# Mutational analysis of a nanobody designed against a BrnT family toxin

The target is a BrnT family toxin from Coraliomargarita sinensis, with the sequence: MYGDYEWHEPKNTLNRKKHGIDFREAVSVFDDERVMFFHDEKHSTTEDRFYAVGRMANGEIITVRFTMRERVRIFGANKVRKHRKYYEGETAY

The starting binder is a 115-residue nanobody: QVQLQESGGGLVQAGGSLRLSCAVSGITVSRAMLYWYRQAPGKQRELVAIIFLDGTIYYADSAKGRFTISRDNTKNTVYLQMDNLKPEDTAVYYCNAFRGGRSYWGQGTQVTVSS

Structure prediction before any mutation:
């Protein structure tokens, strides 16, 4: 548990190994004034799933995957080239 | 001190309308993720609608076309307009906000839809 975020710690460990991103750092995208939010309709079966595209405190643009429970439950965080393009297109002049 | 206070619930006939209000203090609604949940007796909480930080709005399938979430930044208030109400909409409705890594919940307001 980290503030009012939550996650399954083995999933965080796996995410660090596969993507080099710790969920504790990933949740900083929710503090990004330019964060973008999307509904993941394809993977929303028994529970609505969403993702946020934003800039972490370290400056990298990432996708954070979450569900809405009593806390915001994080289940994935990684870089997605298509999502970064969305983010950069919105911020580009 | 963050507080959320729901109002506008009550008893209404099927096909009728209600507008729920959520007065927010301690945080600014324009800078929070805002949402409504509902919970019917014996059932789990169900997400109804969200306004995300970027202003994007999501509606659950049960609410699409009938419910409208909105906010009034001047009054620091969140609304849920509910039209064409059905008995299955009977539940306690909770206003919620998420900001700065913190979740805030209201006490809930009862909505009862008679057939």
């Amino acid at each position: 548990m980290y503030g009012d975020y939550e996650w399954h710690e083995p999933k965080n460990t796996l995410n660090r190994k596969k993507h080099g991103i710790d969920f504790r750092e990933a949740v900083s995208v929710f503090d990004d004034e330019r964060v973008m939010f999307f509904h993941d309709e394809k993977h929303s079966t028994t529970e609505d799933r969403f993702y946020a595209v934003g800039r972490m405190a370290n400056g990298e643009i990432i996708t954070v995957r979450f569900t809405m429970r009593e806390r915001v439950r994080i289940f994935g965080a990684n870089k997605v080239r298509k999502h970064r393009k969305y983010y950069e297109g919105e911020t580009a002049y | 001190q963050v507080q959320l206070q729901e109002s506008g619930g009550g008893l209404v006939q099927a096909g009728g309308s209600l507008r729920l209000s959520c007065a927010v203090s301690g945080i600014t609604v324009s800078r929070a993720m805002l949402y409504w949940y509902r919970q019917a007796p014996g059932k789990q909480r169900e997400l109804v609608a969200i306004i995300f930080l970027d202003g994007t709005i999501y509606y659950a399938d049960s609410a699409k076309g009938r419910f409208t979430i909105s906010r009034d930044n001047t009054k620091n208030t969140v609304y849920l307009q509910m039209d064409n109400l059905k008995p299955e909409d009977t539940a306690v409705y909770y206003c919620n906000a998420f900001r700065g890594g913190r979740s805030y919940w209201g006490q809930g307001t009862q909505v009862t839809v008679s057939s």

Both chains are numbered sequentially, without an antibody numbering scheme. The site centres on hydrophobic strand residues of the target, including F37, F50, F66 and M68, bordered by loops bearing the acidic D4, E33, D48 and E70. Initially, the binder's CDR1 meets target M68, CDR2 covers the target's aromatic patch, and CDR3 lies along target D4 and Y5.

Every structure and effect described here comes from computational prediction and assessment of the interface, not from measurement. Each design mutates the incumbent, the best binder so far. Residues belong to the binder unless assigned to the target.

## Design 1: R to W at position 31

R31 in CDR1, here changed to W, only grazes target E33. The variant's predicted binding is on par with that of the incumbent, which is retained. W31 finds no stable partner, suggesting that a large ring adds little at this edge.

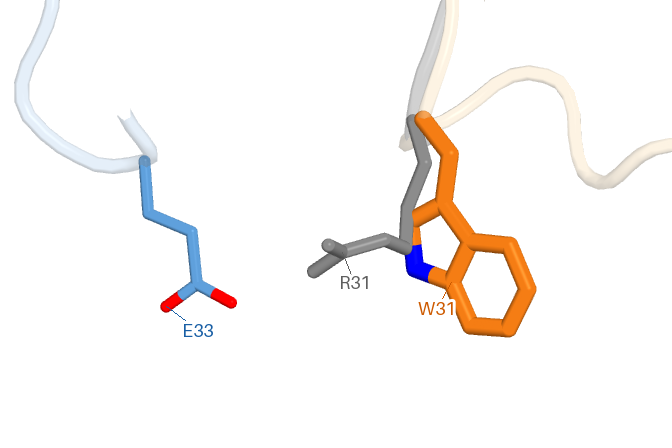
R to W at position 31 beside target E33, with the old side chain gray, the new one orange and the target blue. Throughout, dashed lines are the polar contacts of just the one model drawn; a bond that most other predictions lack is treated as absent in the text.

## Design 2: F to L at position 52 and R to K at position 102

L replaces F52, which rests against target F37, F50 and F66, and K replaces R102, which brushes target D4. The net result is far poorer predicted binding, and neither is kept. No reliable pose emerges. Losing the well-embedded ring seems the likelier cause, although the mutations are not separated.

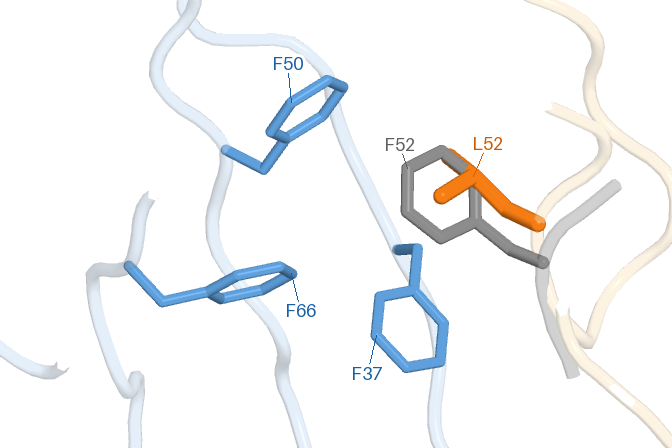
F to L at position 52, with target F37, F50 and F66.

## Design 3: D to Y at position 54

D54 in CDR2 contacts target M36 and F37 and hydrogen bonds to the latter's backbone. With Y in its place, the binder is predicted to bind less readily, so D54 stays. The modelled complex is uncertain, but a bulky ring plausibly cannot reproduce the short carboxylate's bond.

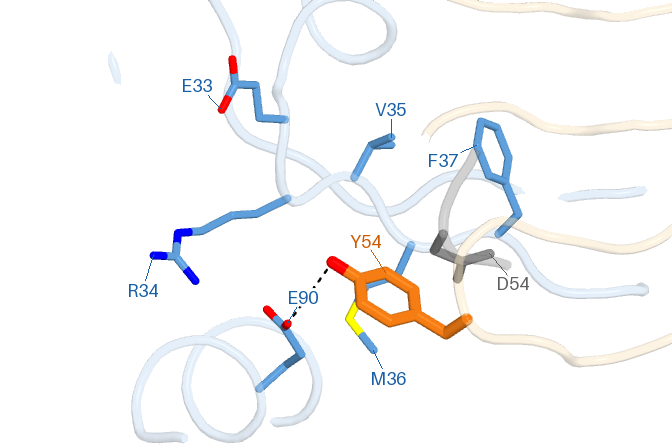
D to Y at position 54, near target V35, M36 and F37.

## Design 4: F to S at position 52 and F to I at position 98

S replaces F52 on the target's aromatic patch, and I replaces F98, which lies against target D4, Y5 and V72. The predicted binding outlook is strongly negative, and the incumbent stands. The binder cannot be placed with confidence, perhaps because CDR2 and CDR3 each lose an aromatic contact.

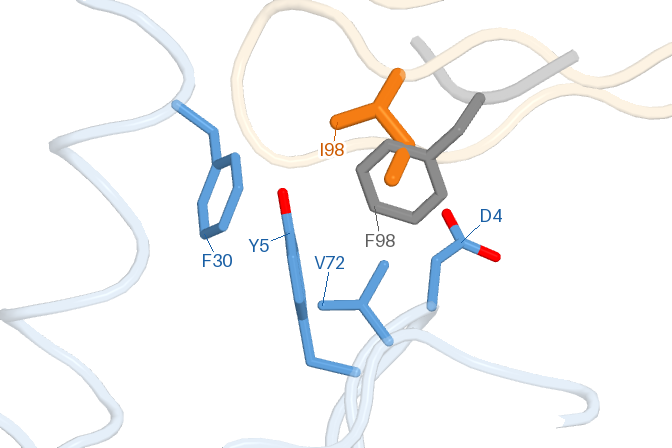
F to I at position 98, with target D4, Y5, F30 and V72.

## Design 5: Y to L at position 58 and G to Q at position 101

Y58, changed to L, contacts target H39, D48 and F50 and hydrogen bonds to that aspartate. G101, changed to Q, pairs backbone to backbone with target D4. Predicted affinity declines steeply from the incumbent, and both mutations are dropped. With no dependable pose, either the missing ring or a less flexible CDR3 could be responsible.

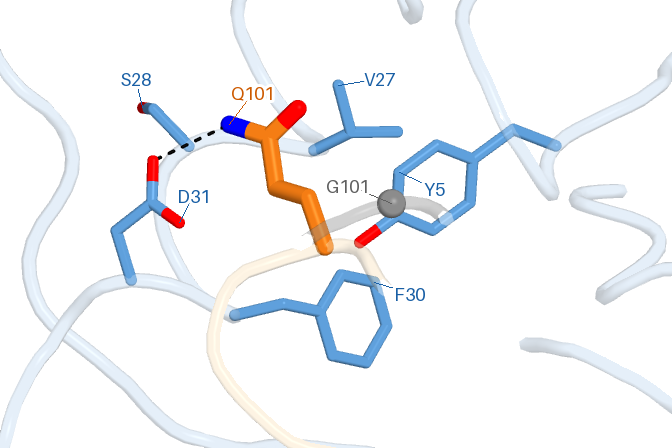
G to Q at position 101, near target Y5, F30 and D31.

## Design 6: Y to W at position 58 and R to S at position 102

W replaces Y58 beside target H39, D48 and F50, while S replaces R102 at the fringe of target D4. This variant's predicted binding is stronger than the incumbent's, and it takes over. W58 keeps the same neighbours and hydrogen bonds to target H39, S102 remains peripheral, and framework L47 gains contact with target M68. The broader ring may help, but the credit cannot be divided.

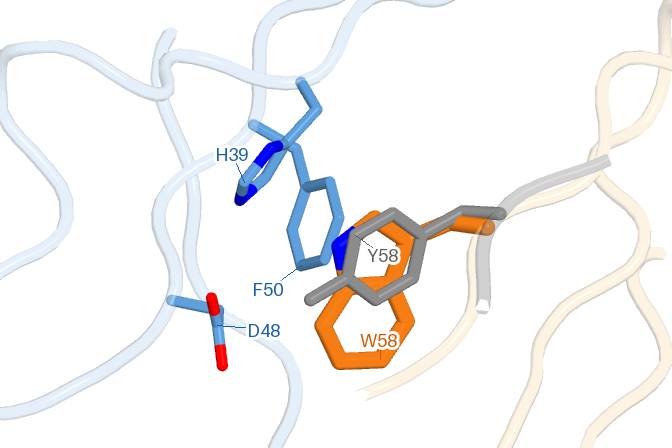
Y to W at position 58, with target H39, D48 and F50.

## Design 7: Y to L at position 35

Y35 in CDR1, which presses against target M68, becomes L. The upshot is improved predicted binding, and L35 is carried forward. Leucine only skims target M68 in this model, so the contacts do not explain the gain. A smaller side chain may relieve crowding.

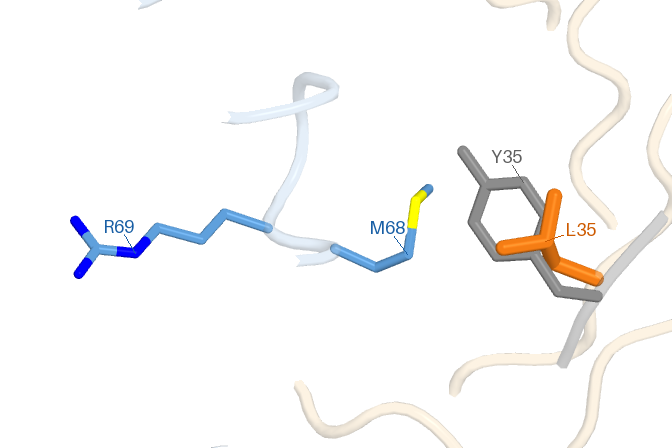
Y to L at position 35, with target M68 and R69.

## Design 8: D to N at position 54 and S to V at position 102

D54 bonds to the backbone of target F37, whereas S102 hardly reaches target D4. Carrying N and V respectively, the binder is expected to bind far less readily, and the pair is discarded. N54 loses the bond and only grazes target V35, M36 and F37, while V102 stays marginal. This points to the carboxylate as a CDR2 anchor, without isolating it.

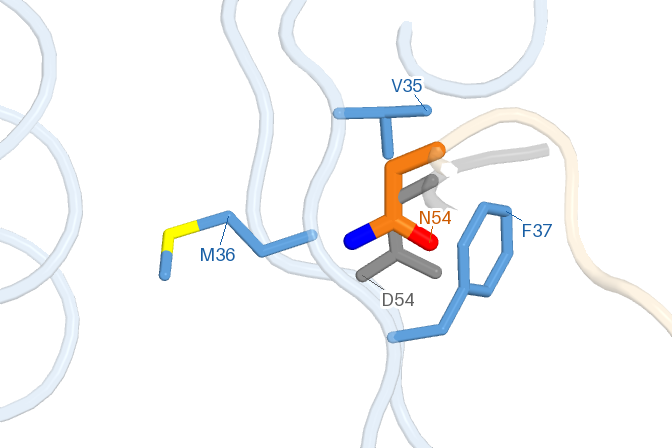
D to N at position 54, with target V35, M36 and F37.

## Design 9: F to I at position 52

F52, set among target F37, F50 and F66, becomes I with no accompanying mutation. The computed outlook for binding is sharply negative, so F52 remains. No trustworthy pose is found. Hydrophobicity alone appears insufficient, since a branched aliphatic chain probably cannot fit among these rings as a flat one does.

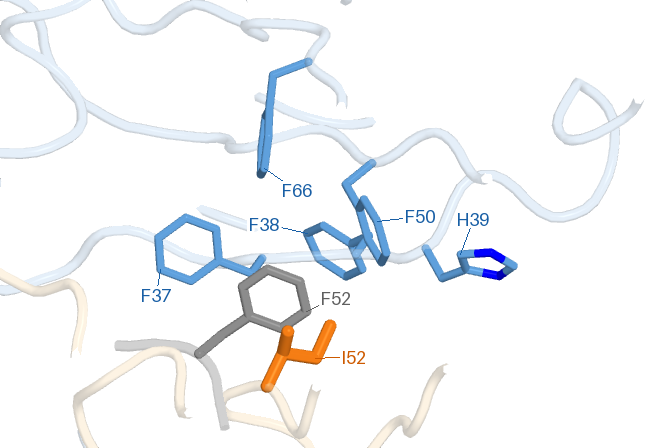
F to I at position 52, near target F37, F50 and F66.

## Design 10: W to Y at position 58 and F to R at position 98

W58, against target H39, D48 and F50, reverts to Y, while F98, against target D4, Y5 and V72, becomes R. Predicted affinity shows no real departure from the incumbent, which stays.

Y58 recovers its hydrogen bond to target D48. R98 forms a salt bridge with target D4, touches target M68 and bonds to the backbone of target R69 and E70. M33 gains contact with target F37, but R45 loses a salt bridge to target E70, and L47 and I50 lose hydrophobic contacts. Gains and losses may roughly cancel.

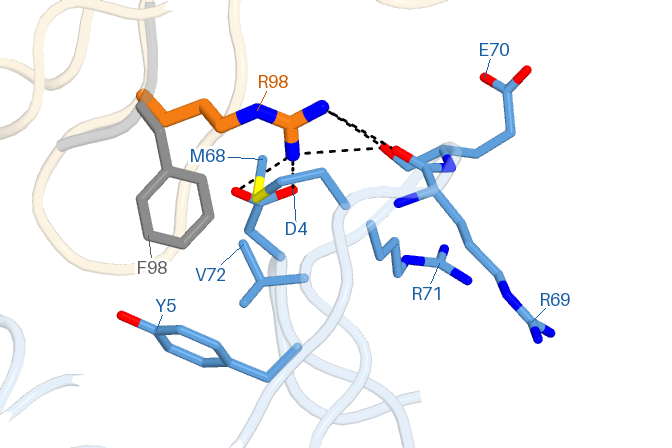
F to R at position 98, near target D4, M68, R69 and E70.

## Design 11: F to K at position 52 and S to G at position 103

K replaces F52 on the target's aromatic patch, and G replaces S103, which contacts target D4 and bonds to it through its own backbone. The variant's modelled binding is far weaker than the incumbent's, and it is set aside. Its pose is unresolved. Burying a charge among phenylalanines is probably costly, and glycine may also loosen CDR3.

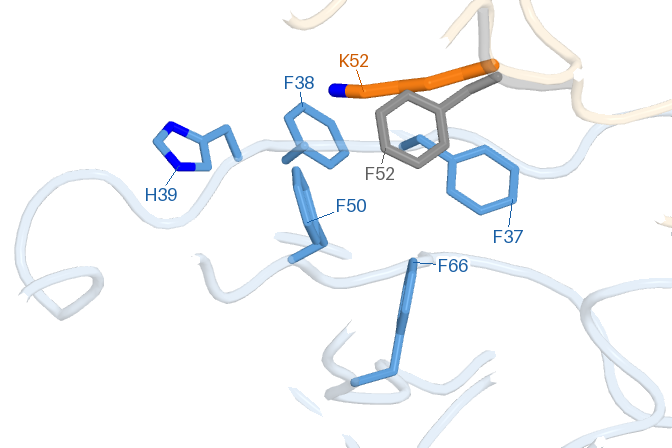
F to K at position 52, laid onto the earlier design's pose, near target F37, F50 and F66.

## Design 12: F to M at position 52

M alone replaces F52, the partner of target F37, F50 and F66. The result is much poorer predicted binding, leaving the incumbent in place. M52 reaches target F37 and F50 but not F66, and W105 loses contact with target E70. A flexible chain apparently fills only part of the ring's space.

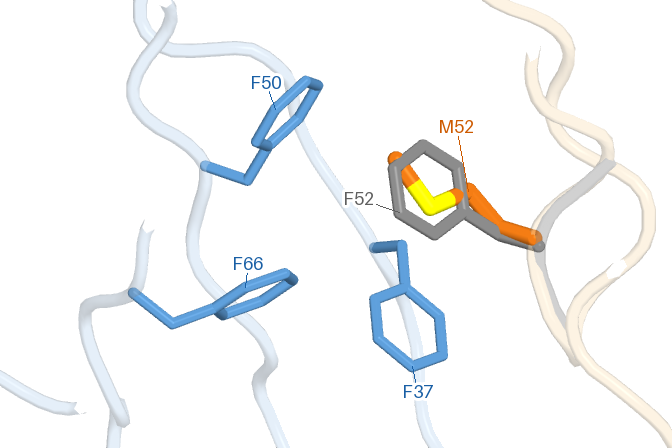
F to M at position 52, with target F37, F50 and F66.

## Design 13: T to V at position 56 and S to F at position 102

T56 and S102 make only glancing contact with target F37 and D4, respectively. With V at 56 and F at 102, the binder is predicted to bind much as before, and neither is adopted. V56 remains marginal and F102 settles against target G3, a contact perhaps too peripheral to matter.

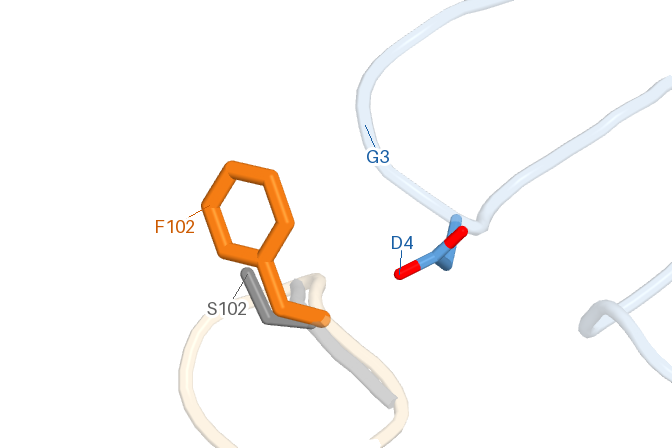
S to F at position 102, with target G3 and D4.

## Design 14: S to P at position 103

S103, whose backbone hydrogen bonds to target D4, becomes P. The outlook for predicted binding is markedly negative, and the mutation is rejected. P103 loses the bond and merely brushes target E70, while F98 parts from target D4 and W105 from target E70. Proline lacks an amide hydrogen and restricts the backbone, which probably disturbs this stretch of CDR3.

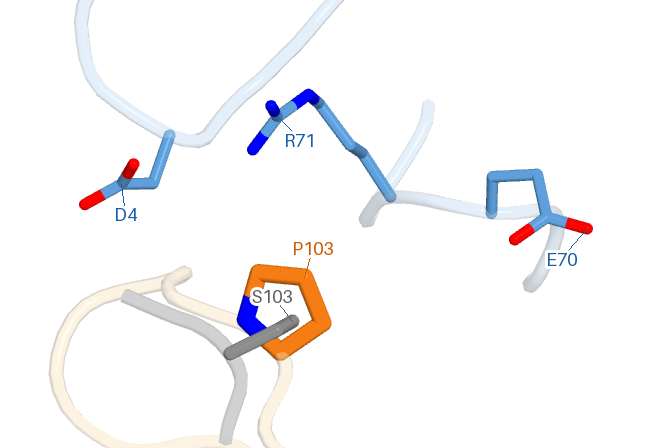
S to P at position 103, with target D4, E70 and R71.

## Design 15: S to K at position 103

The same S103, lying against target D4, now becomes K. Predicted affinity improves, making this design the incumbent. K103 preserves the backbone bond and extends across target D4, E70 and R71. M33 gains contacts with target F30 and F37, and R45 with target E70, although F98 loses target D4. A long, positive side chain plausibly suits these acidic loops.

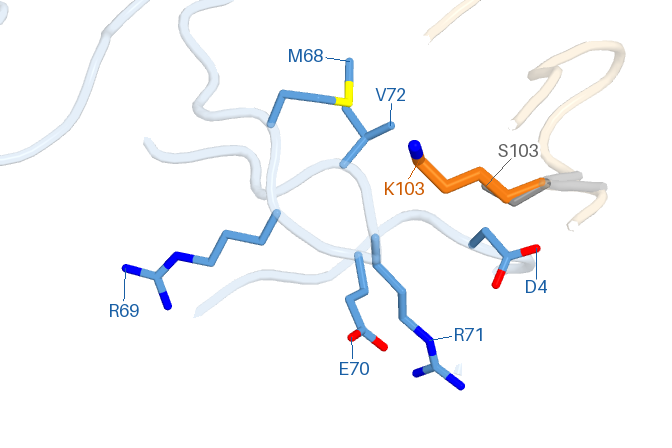
S to K at position 103, near target D4, E70 and R71.

## Design 16: M to I at position 33 and K to H at position 103

I replaces M33, which touches target F30, F37 and M68, and H replaces K103, which spans target D4, E70 and R71. This variant's computed binding is far weaker than the incumbent's, so neither is kept.

I33 loses target M68. H103 keeps its hold on target D4 and bonds to the backbone of target E70, but no longer lies along target E70 and R71. Although W58 gains a hydrogen bond to target D48, framework R45, L47 and W105 all lose contacts. The shorter reach of either new residue may be the cause.

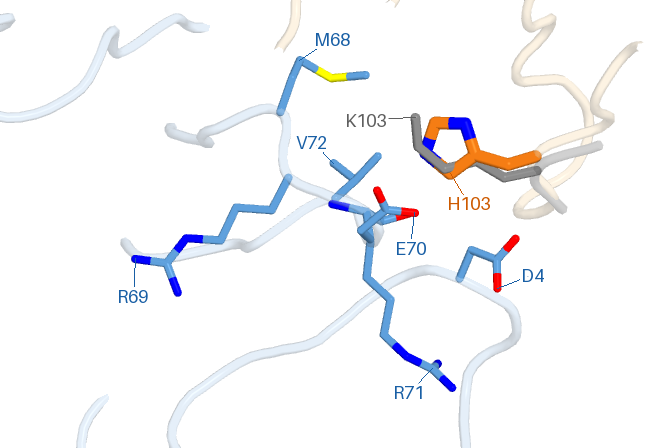
K to H at position 103, near target D4, E70 and R71.

## Design 17: M to Y at position 33 and W to H at position 58

M33, against target F30, F37 and M68, becomes Y. W58, bonded to target H39 and touching target D48 and F50, becomes H. The net effect is improved predicted binding, and both mutations enter the incumbent.

Y33 contacts target F30 and F37 and hydrogen bonds to the former's backbone. H58 keeps the same neighbours but bonds to target D48. These bonds may outweigh the contacts that I50 and L53 lose with target F50 and F37, respectively, though neither mutation is tested alone.

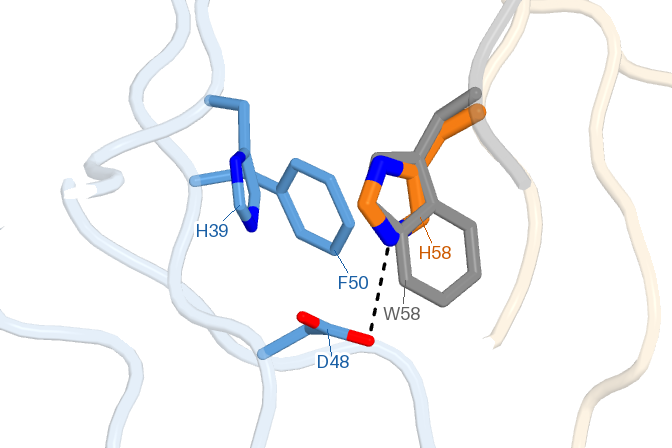
W to H at position 58, with target H39, D48 and F50.

## Design 18: R to F at position 31 and G to W at position 101

R31 now forms a salt bridge with target E33, and G101 still pairs with the backbone of target D4. Given F and W respectively, the binder is predicted to bind far less readily, and the incumbent holds. No pose is well supported. The lost charge may matter, as may bulk where CDR3 closely approaches the target.

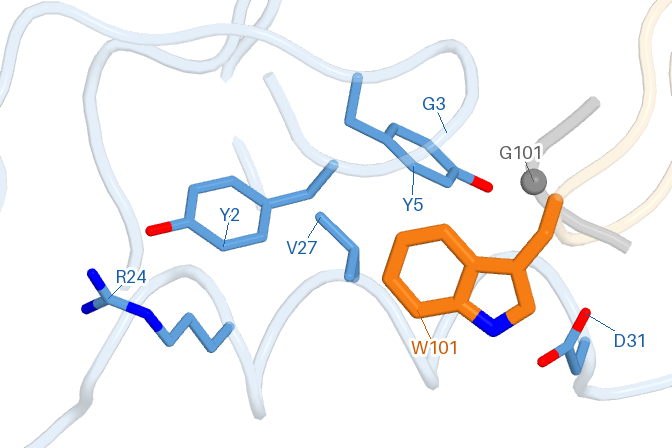
G to W at position 101, near target G3, Y5, V27 and D31.

## Design 19: F to Y at position 52 and G to F at position 100

Y replaces F52 among target F37, F50 and F66, and F replaces G100, which scarcely meets target D31. The modelled binding outlook is strongly negative, and both are discarded. The complex cannot be modelled reliably. A buried hydroxyl or a crowded CDR3 turn could each account for the decline.

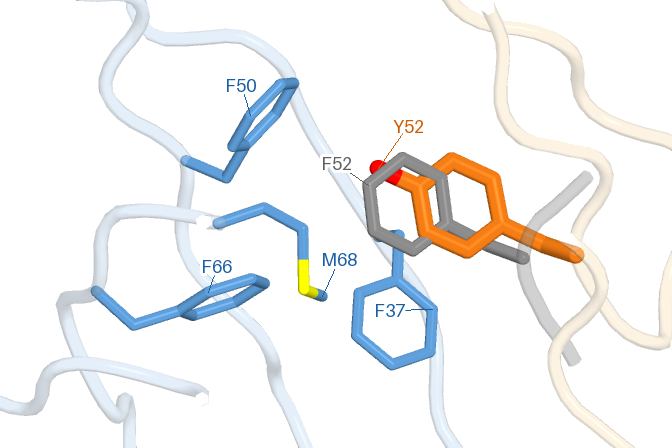
F to Y at position 52, laid onto the earlier design's pose, with target F37, F50, F66 and M68.

## The resulting binder

Design 17 is the best overall, with the sequence: QVQLQESGGGLVQAGGSLRLSCAVSGITVSRAYLLWYRQAPGKQRELVAIIFLDGTIHYADSAKGRFTISRDNTKNTVYLQMDNLKPEDTAVYYCNAFRGGSKYWGQGTQVTVSS

It carries M to Y at position 33, Y to L at 35, Y to H at 58, R to S at 102 and S to K at 103. Its predicted binding is far better than that of the starting nanobody, and its interface is modelled with confidence.

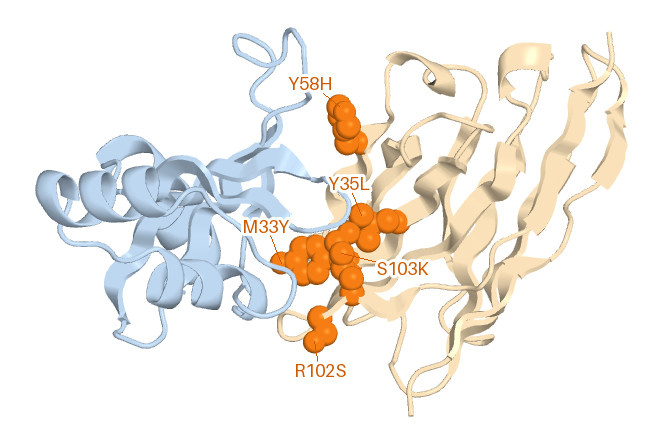
The whole final complex, with the target pale blue, the binder pale orange and side chains that differ from the start as orange spheres.

## What the target asks of a binder

The predictions favor a CDR2 anchored by phenylalanine at position 52, against target F37, F50 and F66, and by aspartate at 54, bonded to the target backbone. Even the hydrophobic I and M fall far short at 52. Position 58 appears to suit a ring that can hydrogen bond to target H39 or D48, with Y, W and H all accommodated. In CDR1, leucine is favored over tyrosine at 35, and the best combination places tyrosine at 33 against target F30 and F37.

In CDR3, the predictions favor keeping the backbone bonds from positions 101 and 103 to target D4, with glycine at the first and lysine at the second. Position 102 seems permissive, and 98 accommodates arginine as well as phenylalanine in the pairing tested.

They argue against replacing F52 or D54 and against proline at 103. More tentatively, because the evidence comes from paired mutations, they also disfavor bulky residues in place of the glycines at 100 and 101.